The target is a nucleotidyltransferase domain-containing protein from a Chloroflexota bacterium.

Target sequence: MIDIAAVRRNLATRAERQLAEREKRRAAAEQAVTAAARRAAPSFPSVRRVFLFGSVIRNNAFRADSDVDVAVEGLGTADYFAIWRAIEEAAPEWTVDVRDITQPSEFADRVRSTGKQIYERVDPTAEG

Starting nanobody, numbered sequentially along the chain: QVQLQESGGGSVQAGGSLTLSCAASGYALLIKAAGWFRQAPGKENEGVAAIRFTNDYATYADSVKGRFTISRDNAKDTVYLRMNSLKPEDTAIYYCASLARSPKKGKSTIYWGQGTQVTVSS

Predicted structure:
């Protein structure tokens, strides 16, 4: 008395719902952490750029237990804890993982090329 | 009640070495990063070194690069600062700090130790 076609339809509908919820969660995380980073970064004068990278910027890759990956260019050791806390306080539903990309590295180059830039400090004297 | 306790401070001649330890007690925390800060008389608090717990990536202030090494014990929430080639300008109170999630969801807090004195004489 098991309708195999009905079972398959029910599983497909559940899979579609789960995919939609994952994308909704990803978009909410991206939006909230972007806003949080833009609010926090101006208070840290050395910070030049901020990027999102990793699963938060890829369709269907952001899971319920995923951190929101944030890379910061221009980050000093003293500011590392403070900016990380400030972002999480402004986006309290999300767990954030902050990476320093100030020094040259293969990772930093990959973030700069494939990440989503969400903040850049405007320097009134930065002409040329 | 989370407490961070530093140890290993003391007096040493210029060129000498010290290793600081920082141990957490109290509730277990989801520690994201830990680090060392220092404050010399009449100066602002200076970040010295930090380590990410997810991959042990370390960062250092320019003034200590090549001389200091931060590390941690993966089995315990203990963080170390190995300080070599110490200079009189390294004299300061050294504070351990941890960025960790409290039991409350979504809220990170910086927890501070009470400090340990490091004195480097010429």

None of these binders has been made or assayed; all structures and effects on binding are computed predictions.

The mutant Arg101Leu/Ile110Leu, changed at two CDR3 positions, is expected to be a much weaker binder than the starting design, which serves as the running best. The binder's Arg101 originally hydrogen-bonds to the target's Thr95 and to the backbone of Trp94, while its Ile110 rests against the target helix at Phe81 and Arg85. Leucine cannot make those side-chain hydrogen bonds, and at position 110 it shifts the branch point of a packed side chain. The mutant has no reliably modelled pose, and either mutation could be responsible.

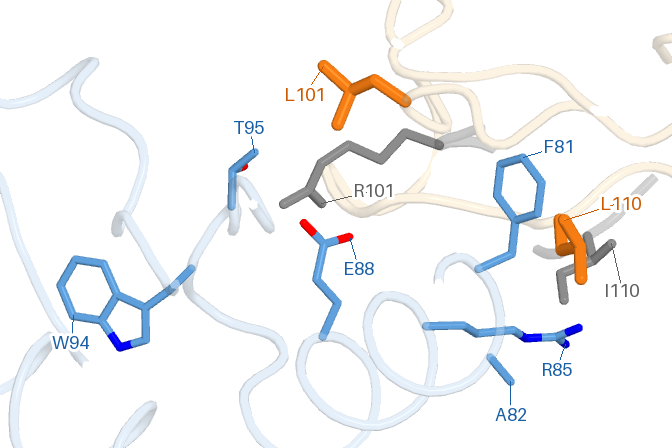
Arg101Leu/Ile110Leu near the target's Phe81, Arg85, Trp94 and Thr95, with old side chains in gray, new ones in orange and target residues in blue. Each close-up shows one of several predicted models, with close polar atoms joined by dashes; the discussion ignores those that don't recur across predictions.

Leu99Pro/Ile110Leu is predicted to diminish binding. In the running best, Leu99 of CDR3 lies across the target's Phe81, Trp84 and Arg85, sharing two of these partners with Ile110. Proline has less reach than leucine and constrains the backbone, so it may disturb both the packing and the course of the loop. This remains an inference, since the mutant cannot be placed with confidence and neither mutation is tested alone.

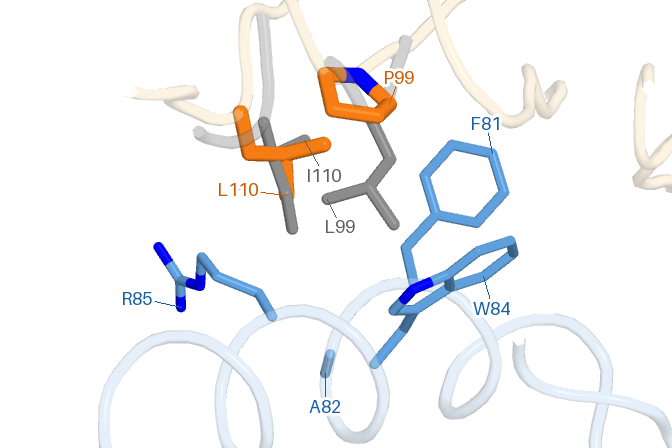
Leu99Pro/Ile110Leu laid onto the earlier design's pose, beside the target's Phe81, Trp84 and Arg85.

For Arg52Phe/Ala97Trp, the predicted effect is strongly negative. Arg52, in the binder's CDR2, forms a salt bridge with the target's Asp97, hydrogen-bonds to Tyr80 and the Val98 backbone, and lies against Arg99 despite their like charges. Phenylalanine supplies neither the charge nor the hydrogen bonds. The binder's Ala97, in CDR3, already contacts the target's Phe81, so tryptophan may find too little room. No dependable pose emerges to distinguish these explanations.

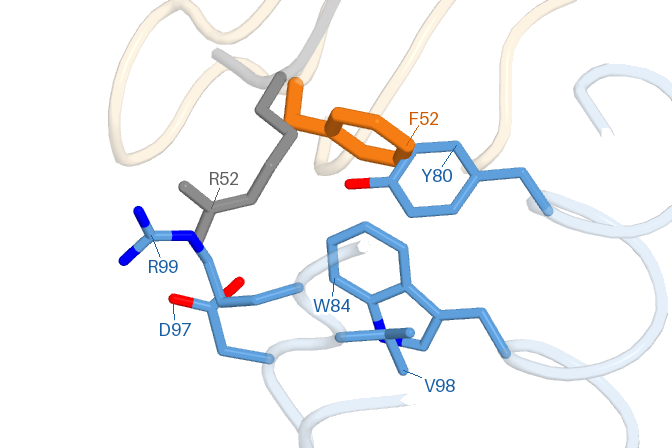
Arg52Phe superposed on the earlier design's pose, with the target's Tyr80, Asp97, Val98 and Arg99.

Gly35Asn/Ser98Asn scores far below the running best in the prediction. Gly35 of CDR1 and Ser98 of CDR3 each only graze the target's Phe81. Larger, polar amides could crowd the surroundings of that hydrophobic ring or disturb the nanobody's own packing. The mutant's placement is uncertain, however, and the faint original contacts do not explain so large a loss.

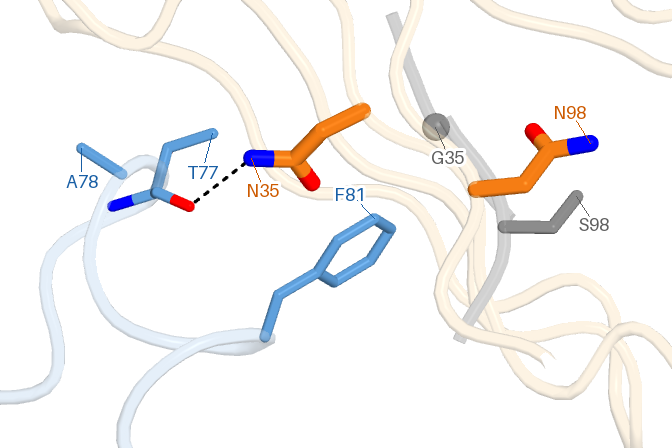
Gly35Asn/Ser98Asn near the target's Thr77, Ala78 and Phe81.

With Lys32Arg/Arg52Trp, predicted affinity is lower. Lys32, in CDR1, leans on the target's Trp84 and pairs with Glu88, and arginine preserves the charge needed for that pairing. Tryptophan at binder position 52 is the more drastic change, because it gives up the salt bridge to the target's Asp97. That makes it the likelier cause, although the model settles on no trustworthy arrangement and the two mutations are not separated.

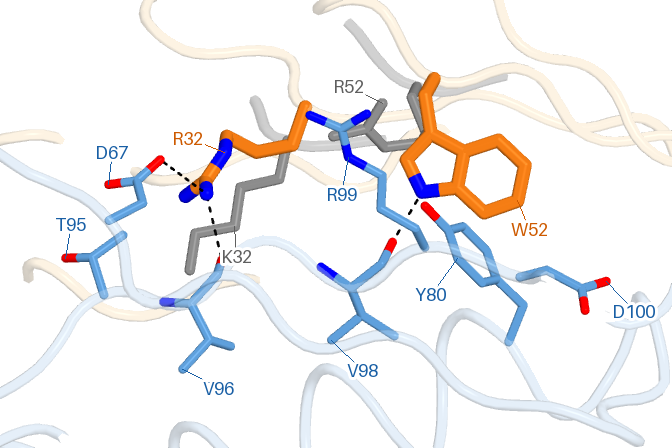
Lys32Arg/Arg52Trp with the target's Asp67, Tyr80, Val96, Val98 and Arg99.

The single mutation Ser108Tyr is predicted to diminish binding sharply. Ser108 of CDR3 hydrogen-bonds to the target's Glu88. Tyrosine also has a hydroxyl, but carries it much farther from the backbone on a rigid ring. Although the mutant yields no reliable complex, the result suggests that this site suits a short hydrogen-bond donor and has little room for an aromatic one.

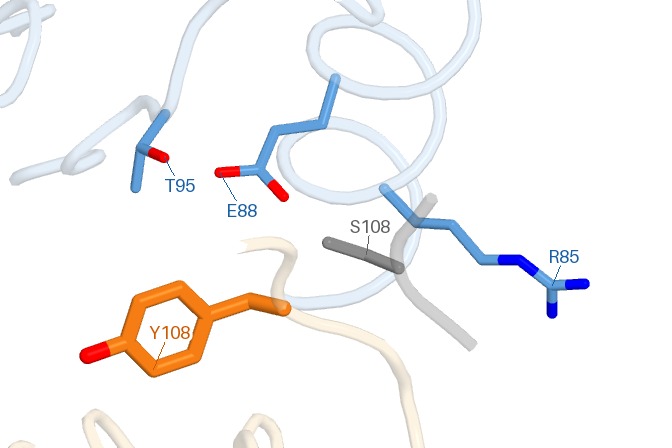
Ser108Tyr beside the target's Arg85, Glu88 and Thr95.

Ala97Val/Arg101Val is expected to be a weaker binder. Valine adds two methyl groups where the binder's Ala97 meets the target's Phe81. At binder position 101, it removes the hydrogen bonds to the target's Trp94 and Thr95. Crowding and lost polar contacts are both plausible, but the mutant's binding mode is unresolved.

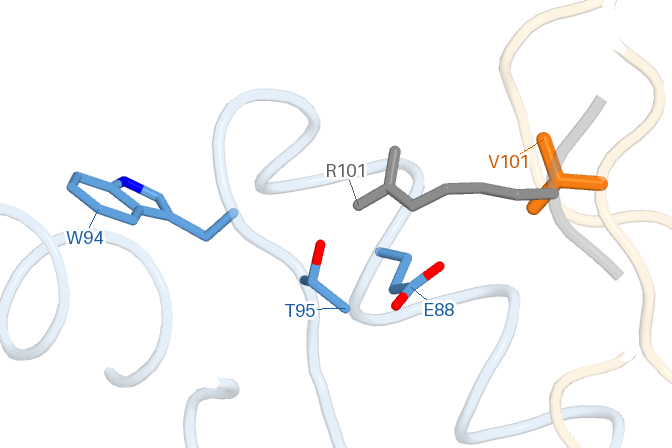
Arg101Val near the target's Glu88, Trp94 and Thr95.

Asn55Asp is predicted to boost binding. This CDR2 residue makes only glancing contact with the target's Arg99, both before and after the mutation. Aspartate keeps nearly the same shape while adding a negative charge, which may ease the repulsion between that arginine and the binder's Arg52. New contacts appear nearby: the binder's Thr54 hydrogen-bonds to the target's Asp97, Tyr57 settles against the target's Arg99, and Arg52 reaches the target's Trp84. The mutant becomes the running best.

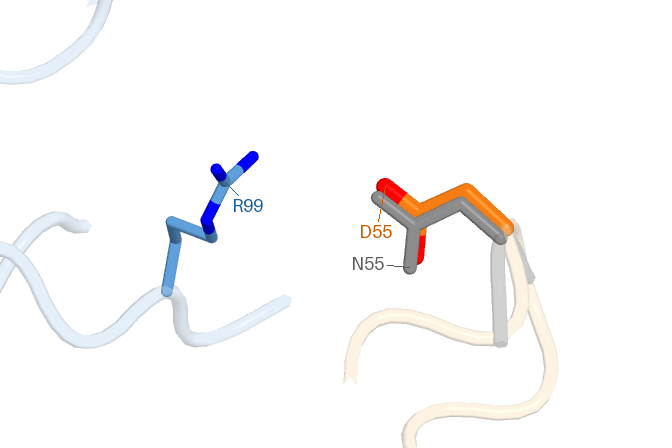
Asn55Asp next to the target's Arg99.

The predicted effect of adding Lys32Arg/Thr109Asp is positive. Arg32 keeps the lysine's contacts with the target's Trp84 and Glu88, and adds a salt bridge to Asp67 and a hydrogen bond to the Val96 backbone. Its broad guanidinium group can serve several acceptors at once. In CDR3, Asp109 turns a marginal contact with the target's Arg85 into a salt bridge, and the binder's Lys107 now meets the target's Pro92. Both mutations make new ion pairs, so neither can take sole credit, and both pass into the running best. The result also supports the suspicion that Arg52Trp was the liability in the earlier Lys32Arg mutant.

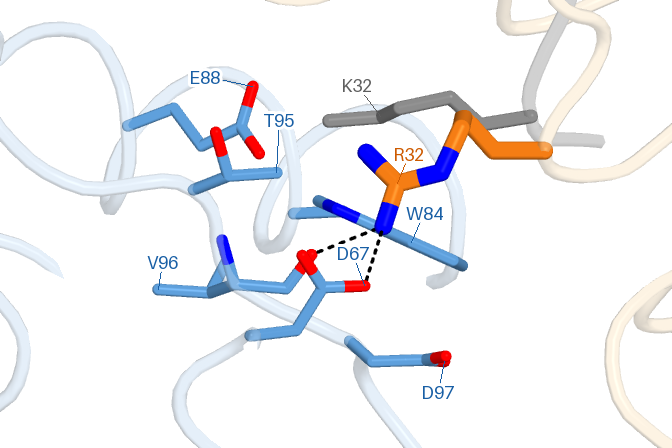
Lys32Arg among the target's Asp67, Trp84, Glu88 and Val96.

Gly106Leu scores below this new running best in predicted binding. Gly106 of CDR3 only brushes the target's Thr95, and leucine achieves no more than light contact with Thr95 and Pro92. Meanwhile, the binder's Lys107 loses its packing on Pro92, and its Lys65 loses a hydrogen bond to the target's Gln103. Glycine may allow a loop conformation that leucine resists.

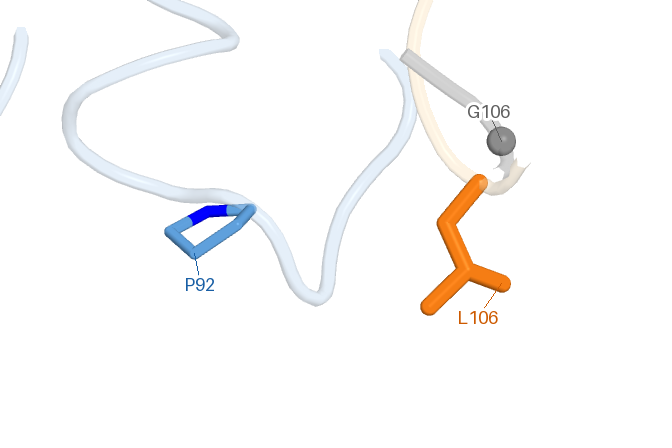
Gly106Leu near the target's Pro92.

Predicted affinity is also lower for Arg52Ser/Asp109Gly. Serine at binder position 52 gives up the salt bridge to the target's Asp97 and the packing against Arg99, and merely skims Tyr80 and Trp84. Glycine at position 109 abandons the salt bridge to the target's Arg85. The binder's Arg101 picks up the target's Glu88 and the Trp94 backbone, apparently without making up the difference. All three replacements of Arg52 remove its charge and accompany a predicted loss, though each comes with a second mutation.

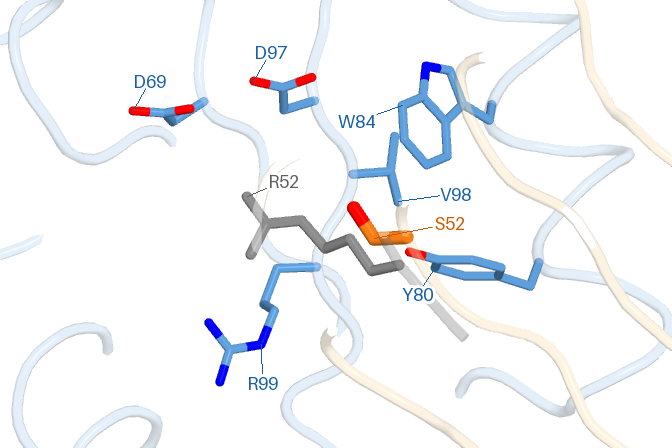
Arg52Ser with the target's Tyr80, Trp84, Asp97 and Arg99.

Ala34Met/Ile110Glu is expected to be a far weaker binder than the running best. Methionine at CDR1 position 34 has as little contact with the target's Phe81 as alanine does. Glu110 still lies against the target's Phe81 and Arg85, but forms no salt bridge with the arginine. Placing an unpaired carboxylate against an aromatic ring probably costs hydration for little return, although methionine could also disturb the nanobody's interior. Elsewhere, the binder's Thr59 gains a hydrogen bond to the target's Asp100, while Thr54 loses its bond to the target's Asp97.

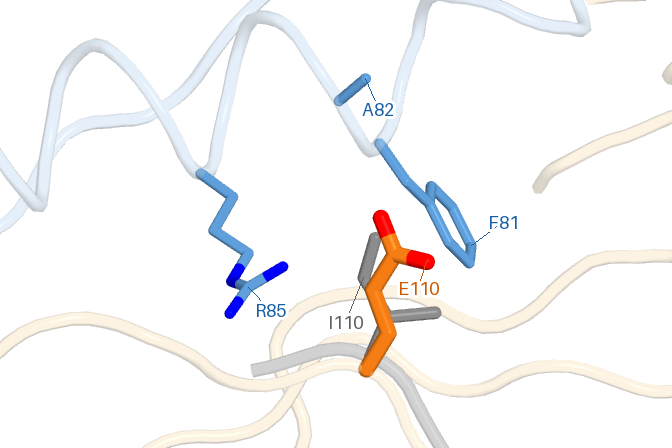
Ile110Glu against the target's Phe81, Ala82 and Arg85.

The pair Arg32Gly/Ser98Thr has a large negative effect on predicted binding. Glycine at binder position 32 removes the salt bridges to the target's Asp67 and Glu88, the hydrogen bond to Val96 and nearly all contact with Trp84. The binder's Thr98, like the serine it replaces, hardly reaches the target's Phe81. A new salt bridge from the binder's Arg101 to Glu88 does not rescue the mutant. The dismantled Arg32 network is the most evident explanation, though a contribution from threonine cannot be excluded.

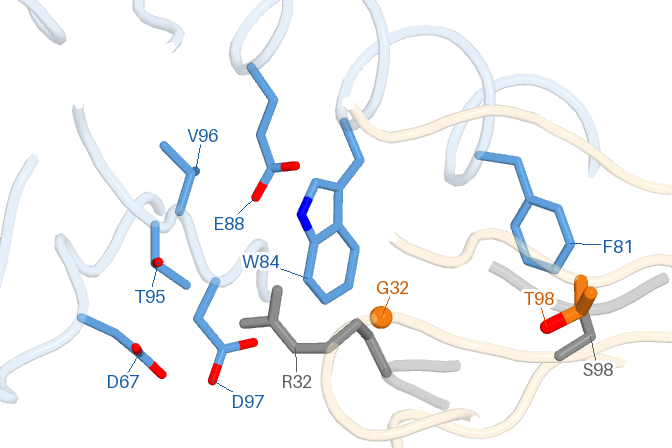
Arg32Gly/Ser98Thr with the target's Asp67, Phe81, Trp84, Glu88 and Val96.

Ala33Leu/Arg101His is expected to be a stronger binder. Ala33 of CDR1 contacts only the target's Phe81, whereas leucine spans Tyr80, Phe81 and Trp84, three aromatic residues on one face of the helix. The binder's Thr59 also replaces Ala50 against Tyr80, and the contacts of its Lys65 and Lys107 disappear. By this stage Arg101 has only a faint contact with the target's Thr95, and histidine has no lasting contact at all, so the original hydrogen bonds are not indispensable. Fuller hydrophobic packing by leucine is the likely source of the gain, but the mutations are not tested apart. Both enter the running best.

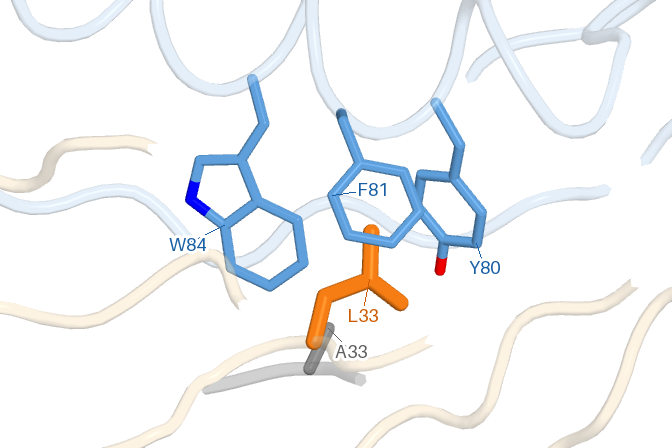
Ala33Leu beside the target's Tyr80, Phe81 and Trp84.

Leu30Arg leaves predicted affinity essentially unchanged. Leu30 of CDR1 has no persistent contact with the target, and arginine only just reaches the target's Thr95. A charge with no partner at the rim of the interface appears to offer little, and the mutation is not retained.

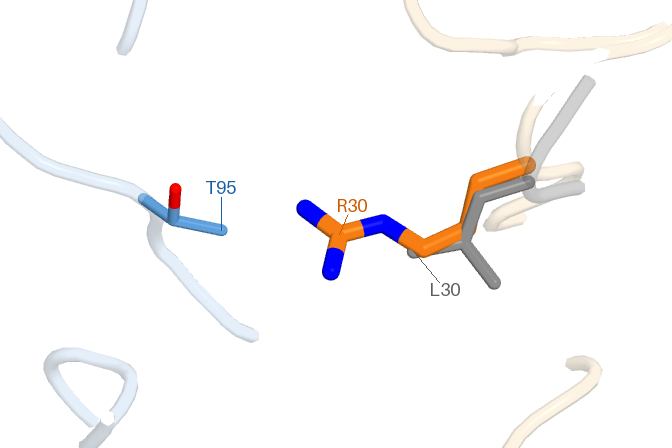
Leu30Arg near the target's Thr95.

The best design overall carries Lys32Arg/Ala33Leu/Asn55Asp/Arg101His/Thr109Asp. It is predicted to bind far better than the starting nanobody, with a confidently modelled interface.

Final sequence: QVQLQESGGGSVQAGGSLTLSCAASGYALLIRLAGWFRQAPGKENEGVAAIRFTDDYATYADSVKGRFTISRDNAKDTVYLRMNSLKPEDTAIYYCASLAHSPKKGKSDIYWGQGTQVTVSS

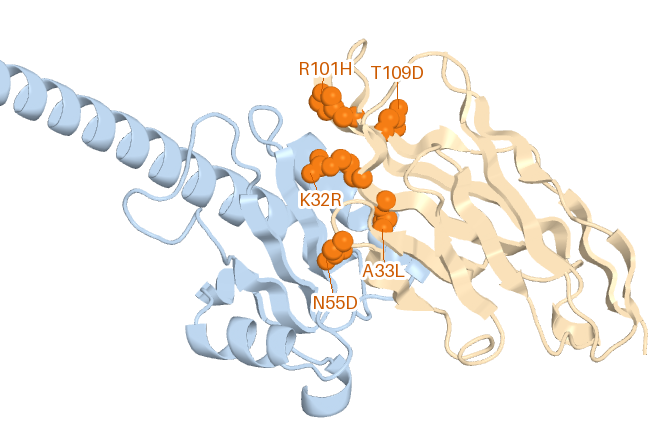
The final complex, with the target in pale blue, the binder in pale orange and side chains that differ from the start as orange spheres.

The predictions favor a binder that covers the target's aromatic helix face, Tyr80, Phe81 and Trp84, with well-fitted nonpolar side chains. The binder's Leu33 and Leu99 span this patch, while Ala50, Ala97, Ile110 and framework Phe37 surround Phe81 and Thr59 meets Tyr80.

Around that core, they favor complementary charges. Arginine at binder position 32 bridges the target's Asp67 and Glu88, and arginine at 52 pairs with its Asp97. Aspartates at binder positions 55 and 109 form salt bridges in the final model with the target's Arg99 and Arg85, respectively. The binder's small Ser108 hydrogen-bonds to the target's Glu88, and its Tyr57 to Asp100.

The clearest things to avoid are tyrosine at binder position 108 and leucine in place of Gly106. On the less direct evidence of double mutants, the predictions also disfavor removing the positive charges at 32 and 52, enlarging residues 34, 35, 97 and 98, placing proline at 99, or replacing Ile110, particularly with a charged side chain.